# A three-helix minibinder against a Saccharibacteria DNA-binding protein

Target, a DNA-binding protein from a Candidatus Saccharibacteria bacterium (possibly a single domain): MQYQYDGYNYILRLNRGEKLIENLNKFARETDLGGAWLAGLGGTLEAEIGFYNLKTKEYEWKQFNETLEITSMQGNLSWDDGQPKWHVHGTFSDEECHAFGGHVKELKAAATCELFIHTFFNKKLTRSLDDEIGLKLLDV

Starting binder, 65 residues: DFERVLRTADEIPASGSKAELIRLFDEVRGAILRIQAAGLEEQAKASLKIINQLQRASYEILSQN

In silico complex, binder last:
Amino acid sequence: MQYQYDGYNYILRLNRGEKLIENLNKFARETDLGGAWLAGLGGTLEAEIGFYNLKTKEYEWKQFNETLEITSMQGNLSWDDGQPKWHVHGTFSDEECHAFGGHVKELKAAATCELFIHTFFNKKLTRSLDDEIGLKLLDV
Amino acid sequence: DFERVLRTADEIPASGSKAELIRLFDEVRGAILRIQAAGLEEQAKASLKIINQLQRASYEILSQN
């Protein structure tokens, strides 16, 4: 991955074959950002996308092993027990332009994946378990 | 120049003035941008943790006033 600091924010590019969440975690550890919001676009070779079922409190995962367009992607950085946690959602399209999406567990970049990363600097953002929802929710 | 900037950043807890903190942050940011522009990418990246830690520490000091 490659990234550049502009004095406040970052622009980041994944090379072909690089994993999004794996590289975002490396980026978060290298920069020690308090928090972030990302927006991005590009293409995937692979993507694992999920839907959170509120009744079962479980994710329903689906693996896509095909080239997809990333037509919209956004997420945030927070920290849990000293580890970076990226919460990312995306919208993808196939070669027929059918759109679908969900929670991104991981993806592997195709030609490129390009991100703008807007920083939050006041403190490290954290998450806390909400027993009713069954997820660690962002502390605000 | 680079080493001076890093040493100054490590000493920030002693500064209480808002104007001094803003000036120091601007100096560190400017140094990182110059290092990056000079093609010293690994040195620029090594400094990003420091500037982000500096920014959070400065916010904590300012929020106590």

The site on the target comprised strand residues Y3, Q4, Y5 and Y10, helical residues R29 to T31, and the loop segments D6 to Y8, D32 to G34 and F121 to K124. It offered tyrosine rings for packing, with charged side chains and backbone groups for polar contacts.

All structures were computed, and each effect came from comparing predicted interfaces, so nothing here was measured.

## Binder helices 2 and 3

The first step paired L48Y with R56L in helix 3, and predicted binding held steady. Neither the starting binder nor this variant could be placed reliably on the target, so the tie said little about either position. The starting sequence was retained.

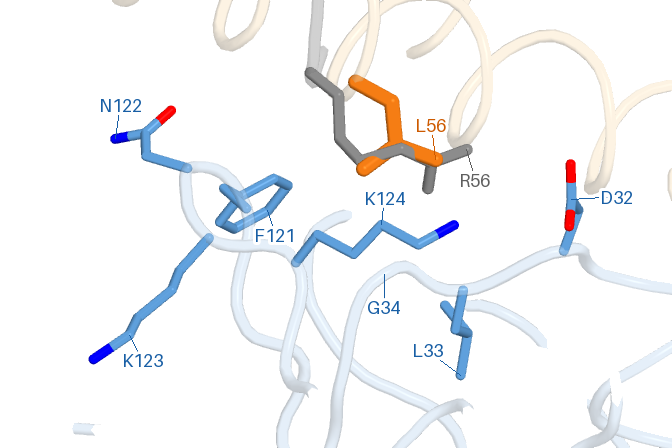
R56L near target D32 to G34 and F121 to K124, with the old side chain gray, the new one orange and target residues blue. Dashes in these pictures mark polar contacts in a single prediction; the text follows the consensus of the predictions, so the two can differ.

Against the best design so far, A44F in helix 3 lost on predicted affinity. It put an aromatic ring in place of a methyl group, but the docking remained uncertain and no contact could be blamed.

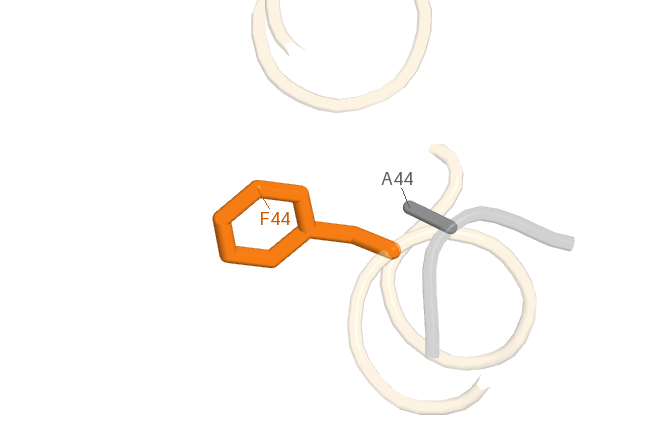
A44F, with the old binder laid onto the new pose and no target residue close enough to draw.

The binder bearing Y59N, further along helix 3, was predicted to underperform the starting design. Asparagine offered less packing surface than tyrosine, though without a dependable pose that explanation was only a guess.

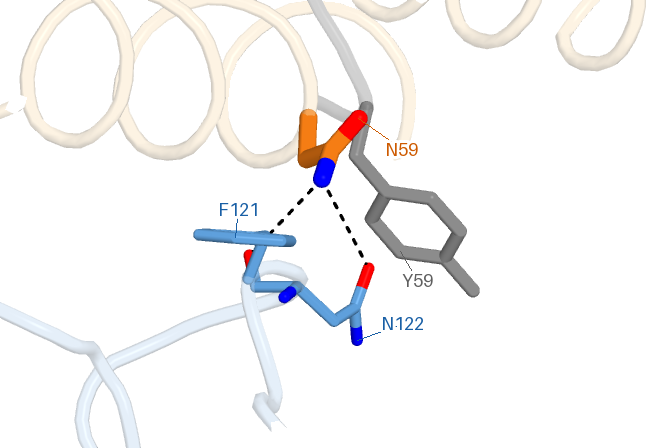
Y59N beside target F121 and N122.

Next came L48W, which lowered the computed affinity. The binder still had no well-defined placement, so whether the bulky indole crowded anything was unclear.

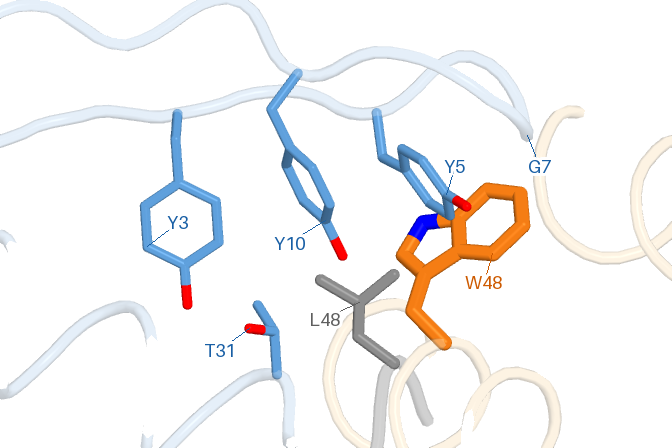
L48W with target Y3, Y5, G7, Y10 and T31.

I32V, in helix 2, was unfavorable for modelled binding. It shortened a hydrophobic side chain by one carbon, and again there were no trustworthy contacts to account for the result.

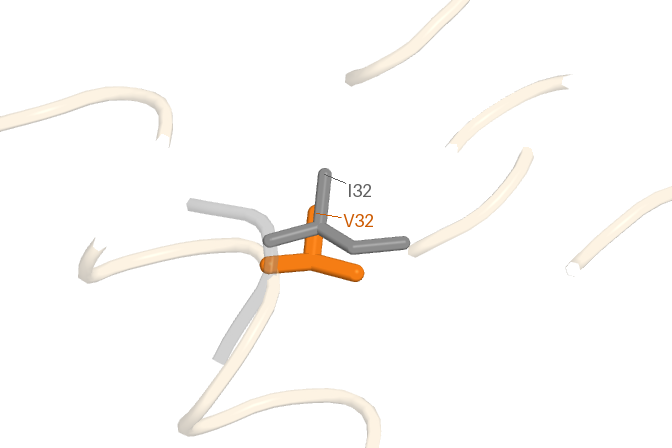
I32V, with the old binder superposed on the new pose and no target residue within drawing range.

With F25M in helix 2 and R56E in helix 3, predicted binding deteriorated. One replacement removed a ring and the other reversed a charge, but their effects could not be separated and the pose stayed unresolved. The starting sequence remained the best design so far.

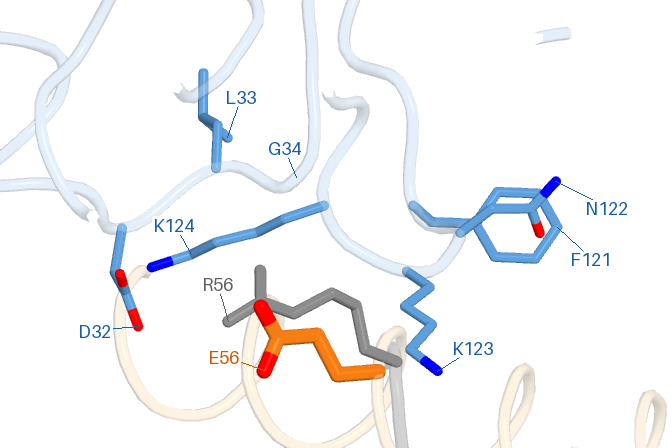
R56E near target D32 to G34 and F121 to K124.

## Positions across the binder's three helices and tail

The variant combining T8V in helix 1 with I22E in helix 2 won on predicted affinity by a wide margin, and both replacements were carried forward. The binder now had a defined pose, yet neither V8 nor E22 made a lasting contact with the target. The pair may have acted through the binder's own fold, or by disfavoring competing orientations. Neither replacement could be credited alone.

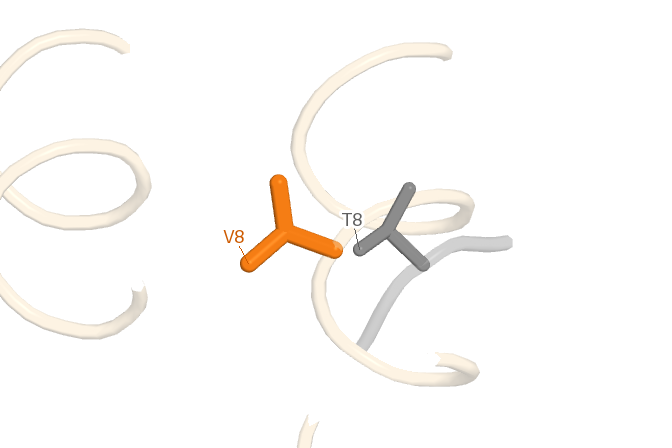
T8V, with no target residue near enough to show.

On this new background, the binder bearing A44F fell far short of the best design so far in predicted binding. A44 had made no consistent target contact, and with phenylalanine there the pose became uncertain again. The contacts did not reveal why, and the replacement was dropped.

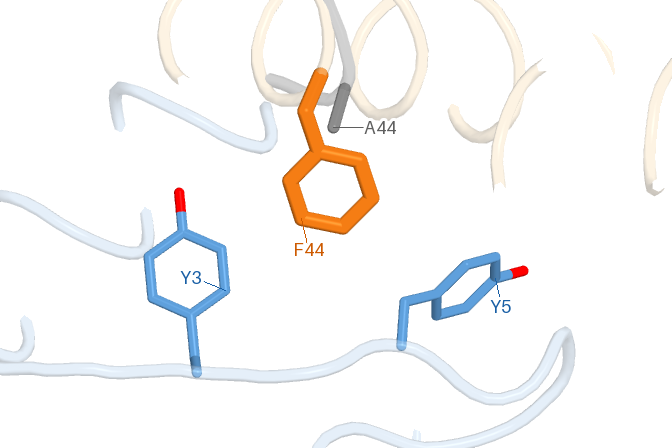
A44F beside target Y3 and Y5.

E60P in helix 3, together with N65Q in the terminal loop, raised the computed affinity, and both were kept. Neither position engaged the target steadily before or after. Proline tends to bend or end a helix, so the binder's tail may have been reshaped, but that was an inference and the two replacements were never separated.

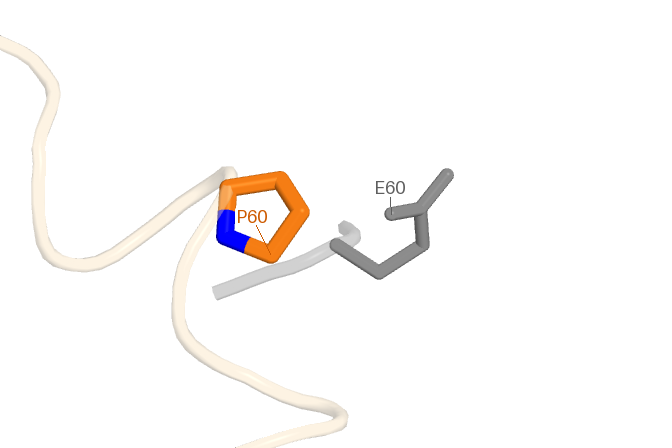
E60P, with no target residue in drawing range.

P13R, in helix 1, was strongly unfavorable for modelled binding and was not kept. P13 had no regular partner on the target, yet the arginine variant lost its reliable placement. No specific contact explained this.

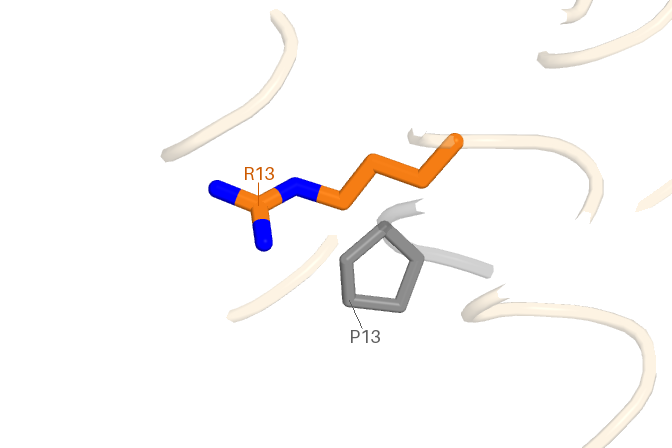
P13R, with no target residue close enough to appear.

## Around target Y10 and Y5

With N52L in helix 3, predicted binding deteriorated sharply. The binder's N52 had hydrogen-bonded to target Y10 and the backbone of target T31, while resting against target L33. Leucine was similar in size but could form neither bond, and the variant had no dependable pose. The amide probably helped fix helix 3 in place, and it was retained.

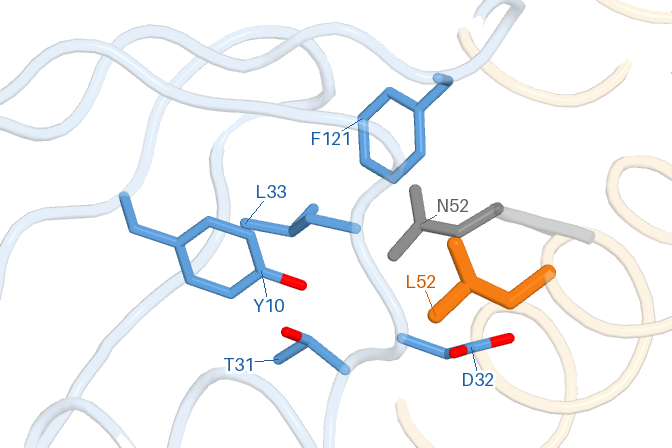
N52L among target Y10, T31, D32, L33 and F121.

The variant with R29Y and L33V, both in helix 2, lost heavily on predicted affinity. The binder's R29 had lain against target G7 and Y8, whereas the tyrosine met target Y5 instead. The binder's L33 had covered target Y5 and D6, while valine reached only D6. Poorer coverage of this strand and loop was a plausible cause, though the blame could not be divided. Both were discarded.

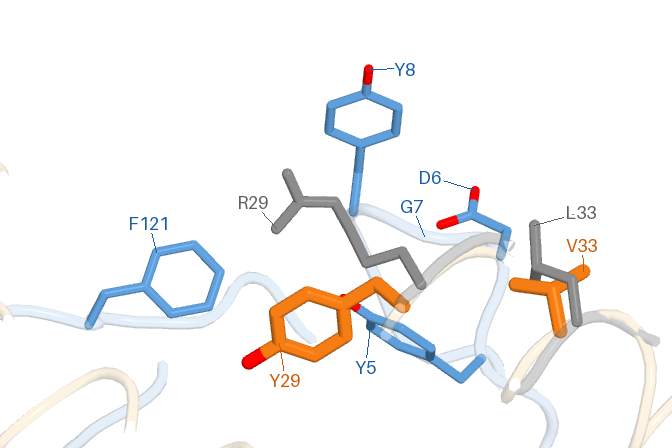
L33V and R29Y with target Y5 to Y8 and F121.

The binder bearing L33H in helix 2 and I51W in helix 3 was predicted to underperform the best design so far. I51 had only grazed target Y5, and tryptophan both packed against it and hydrogen-bonded to it. However, histidine gave up leucine's contacts with target Y5 and D6, and binder I32 also left Y5. Elsewhere, binder K49 gained contact with target T31 while binder Q53 lost touch with target D32. The new contacts apparently did not repay the lost ones, and neither replacement was kept.

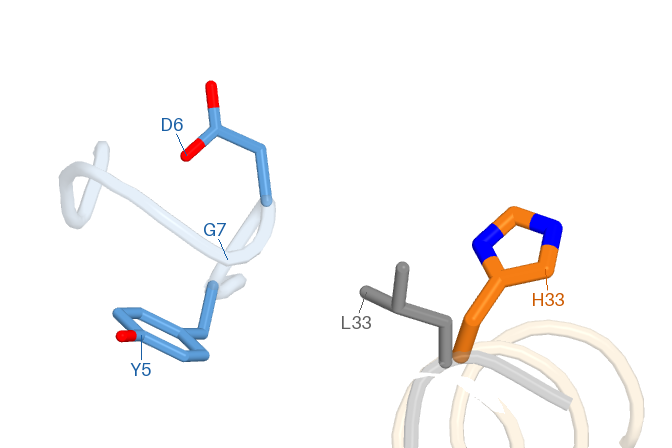
L33H next to target Y5, D6 and G7.

A44F was then tried again, and this time the computed affinity rose. Where alanine had made no steady contact, phenylalanine packed against target Y3 and Y5, a natural setting for an aromatic ring, although binder Q53 stopped packing against target D32. The replacement was carried forward. Only E60P and N65Q distinguished this background from the one in which A44F had fared so badly, suggesting that the ring's value depended on the rest of the binder.

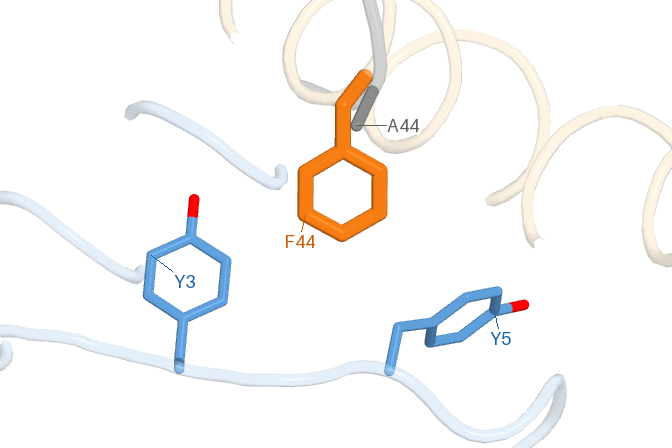
A44F alongside target Y3 and Y5.

## Binder helix 1 and the target loops at D32 and K123

Revisited with F44 in place, P13R was favorable for modelled binding and was kept. Neither proline nor arginine held a contact with the target, so the interface did not explain the gain. A44F was the only difference from the earlier attempt, which made this another background-dependent result.

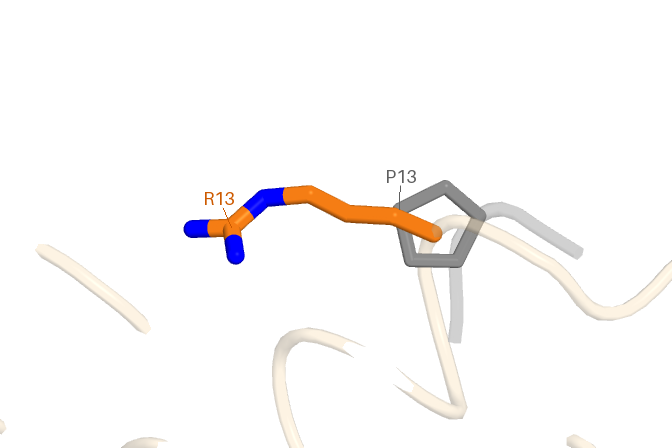
P13R, with no target residue near enough to be drawn.

With I32V in helix 2 and R56Y in helix 3, predicted binding deteriorated greatly. Valine still packed against target Y5, as isoleucine had. The binder's R56 had formed a salt bridge with target D32, hydrogen-bonded to its backbone, and lain along target G34 and N122 to K124, despite the like charge of K124. Tyrosine instead hydrogen-bonded to the backbone of target G34, G35 and F120, and packed against G34, F120, F121 and K123. Losing the D32 pairing seemed the likelier cause once the binder had a defined pose, but I32V had also been unfavorable alone and may have contributed. Both were discarded.

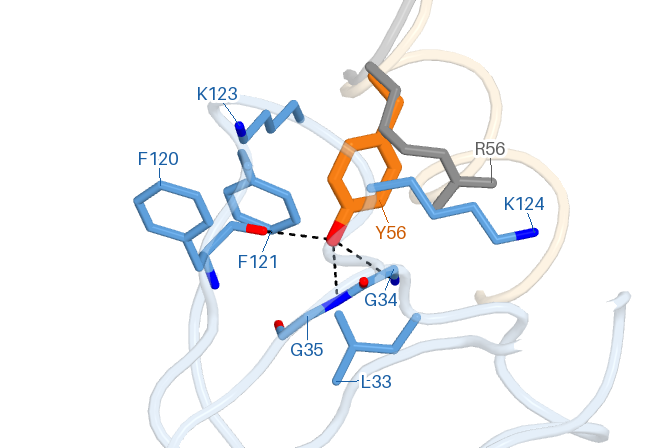
R56Y among target L33 to G35, F120, F121, K123 and K124.

## The resulting interface

The best design overall carried T8V, P13R, I22E, A44F, E60P and N65Q. It had a confidently modelled interface and far stronger predicted binding than the start.

Its sequence: DFERVLRVADEIRASGSKAELERLFDEVRGAILRIQAAGLEEQFKASLKIINQLQRASYPILSQQ

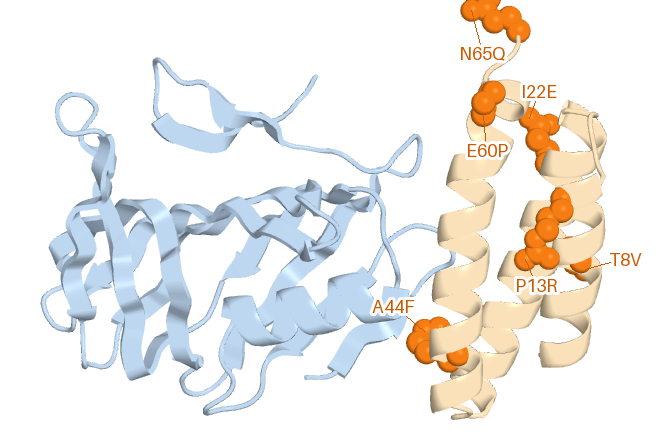
The whole final complex, with the target pale blue, the binder pale orange and side chains that differ from the start as orange spheres.

The predictions favored hydrophobic packing around target Y5, supplied by binder I32, L33, F44 and L48, with F44 also reaching target Y3 and L48 reaching target Y10. Binder Q36 added a hydrogen bond to the Y5 backbone, and R29 laid its long side chain against target G7 and Y8.

Beside that patch, the predictions favored polar side chains: an amide at binder position 52 for target Y10 and the T31 backbone, and probably arginine at 56 for target D32. Binder K49 and Q53 also met D32, K45 formed a salt bridge with target E30, and Q55 and Y59 contacted target F121 and N122, respectively. Several of these supporting positions were never varied.

The models argued against making position 52 hydrophobic and, less directly, against shortening or polarizing position 33 or giving up the salt bridge at 56. Most retained replacements lay away from the target, and both A44F and P13R reversed their effects as the binder changed. The predictions therefore favored preserving the tyrosine packing and polar anchors while judging other replacements afresh in each background.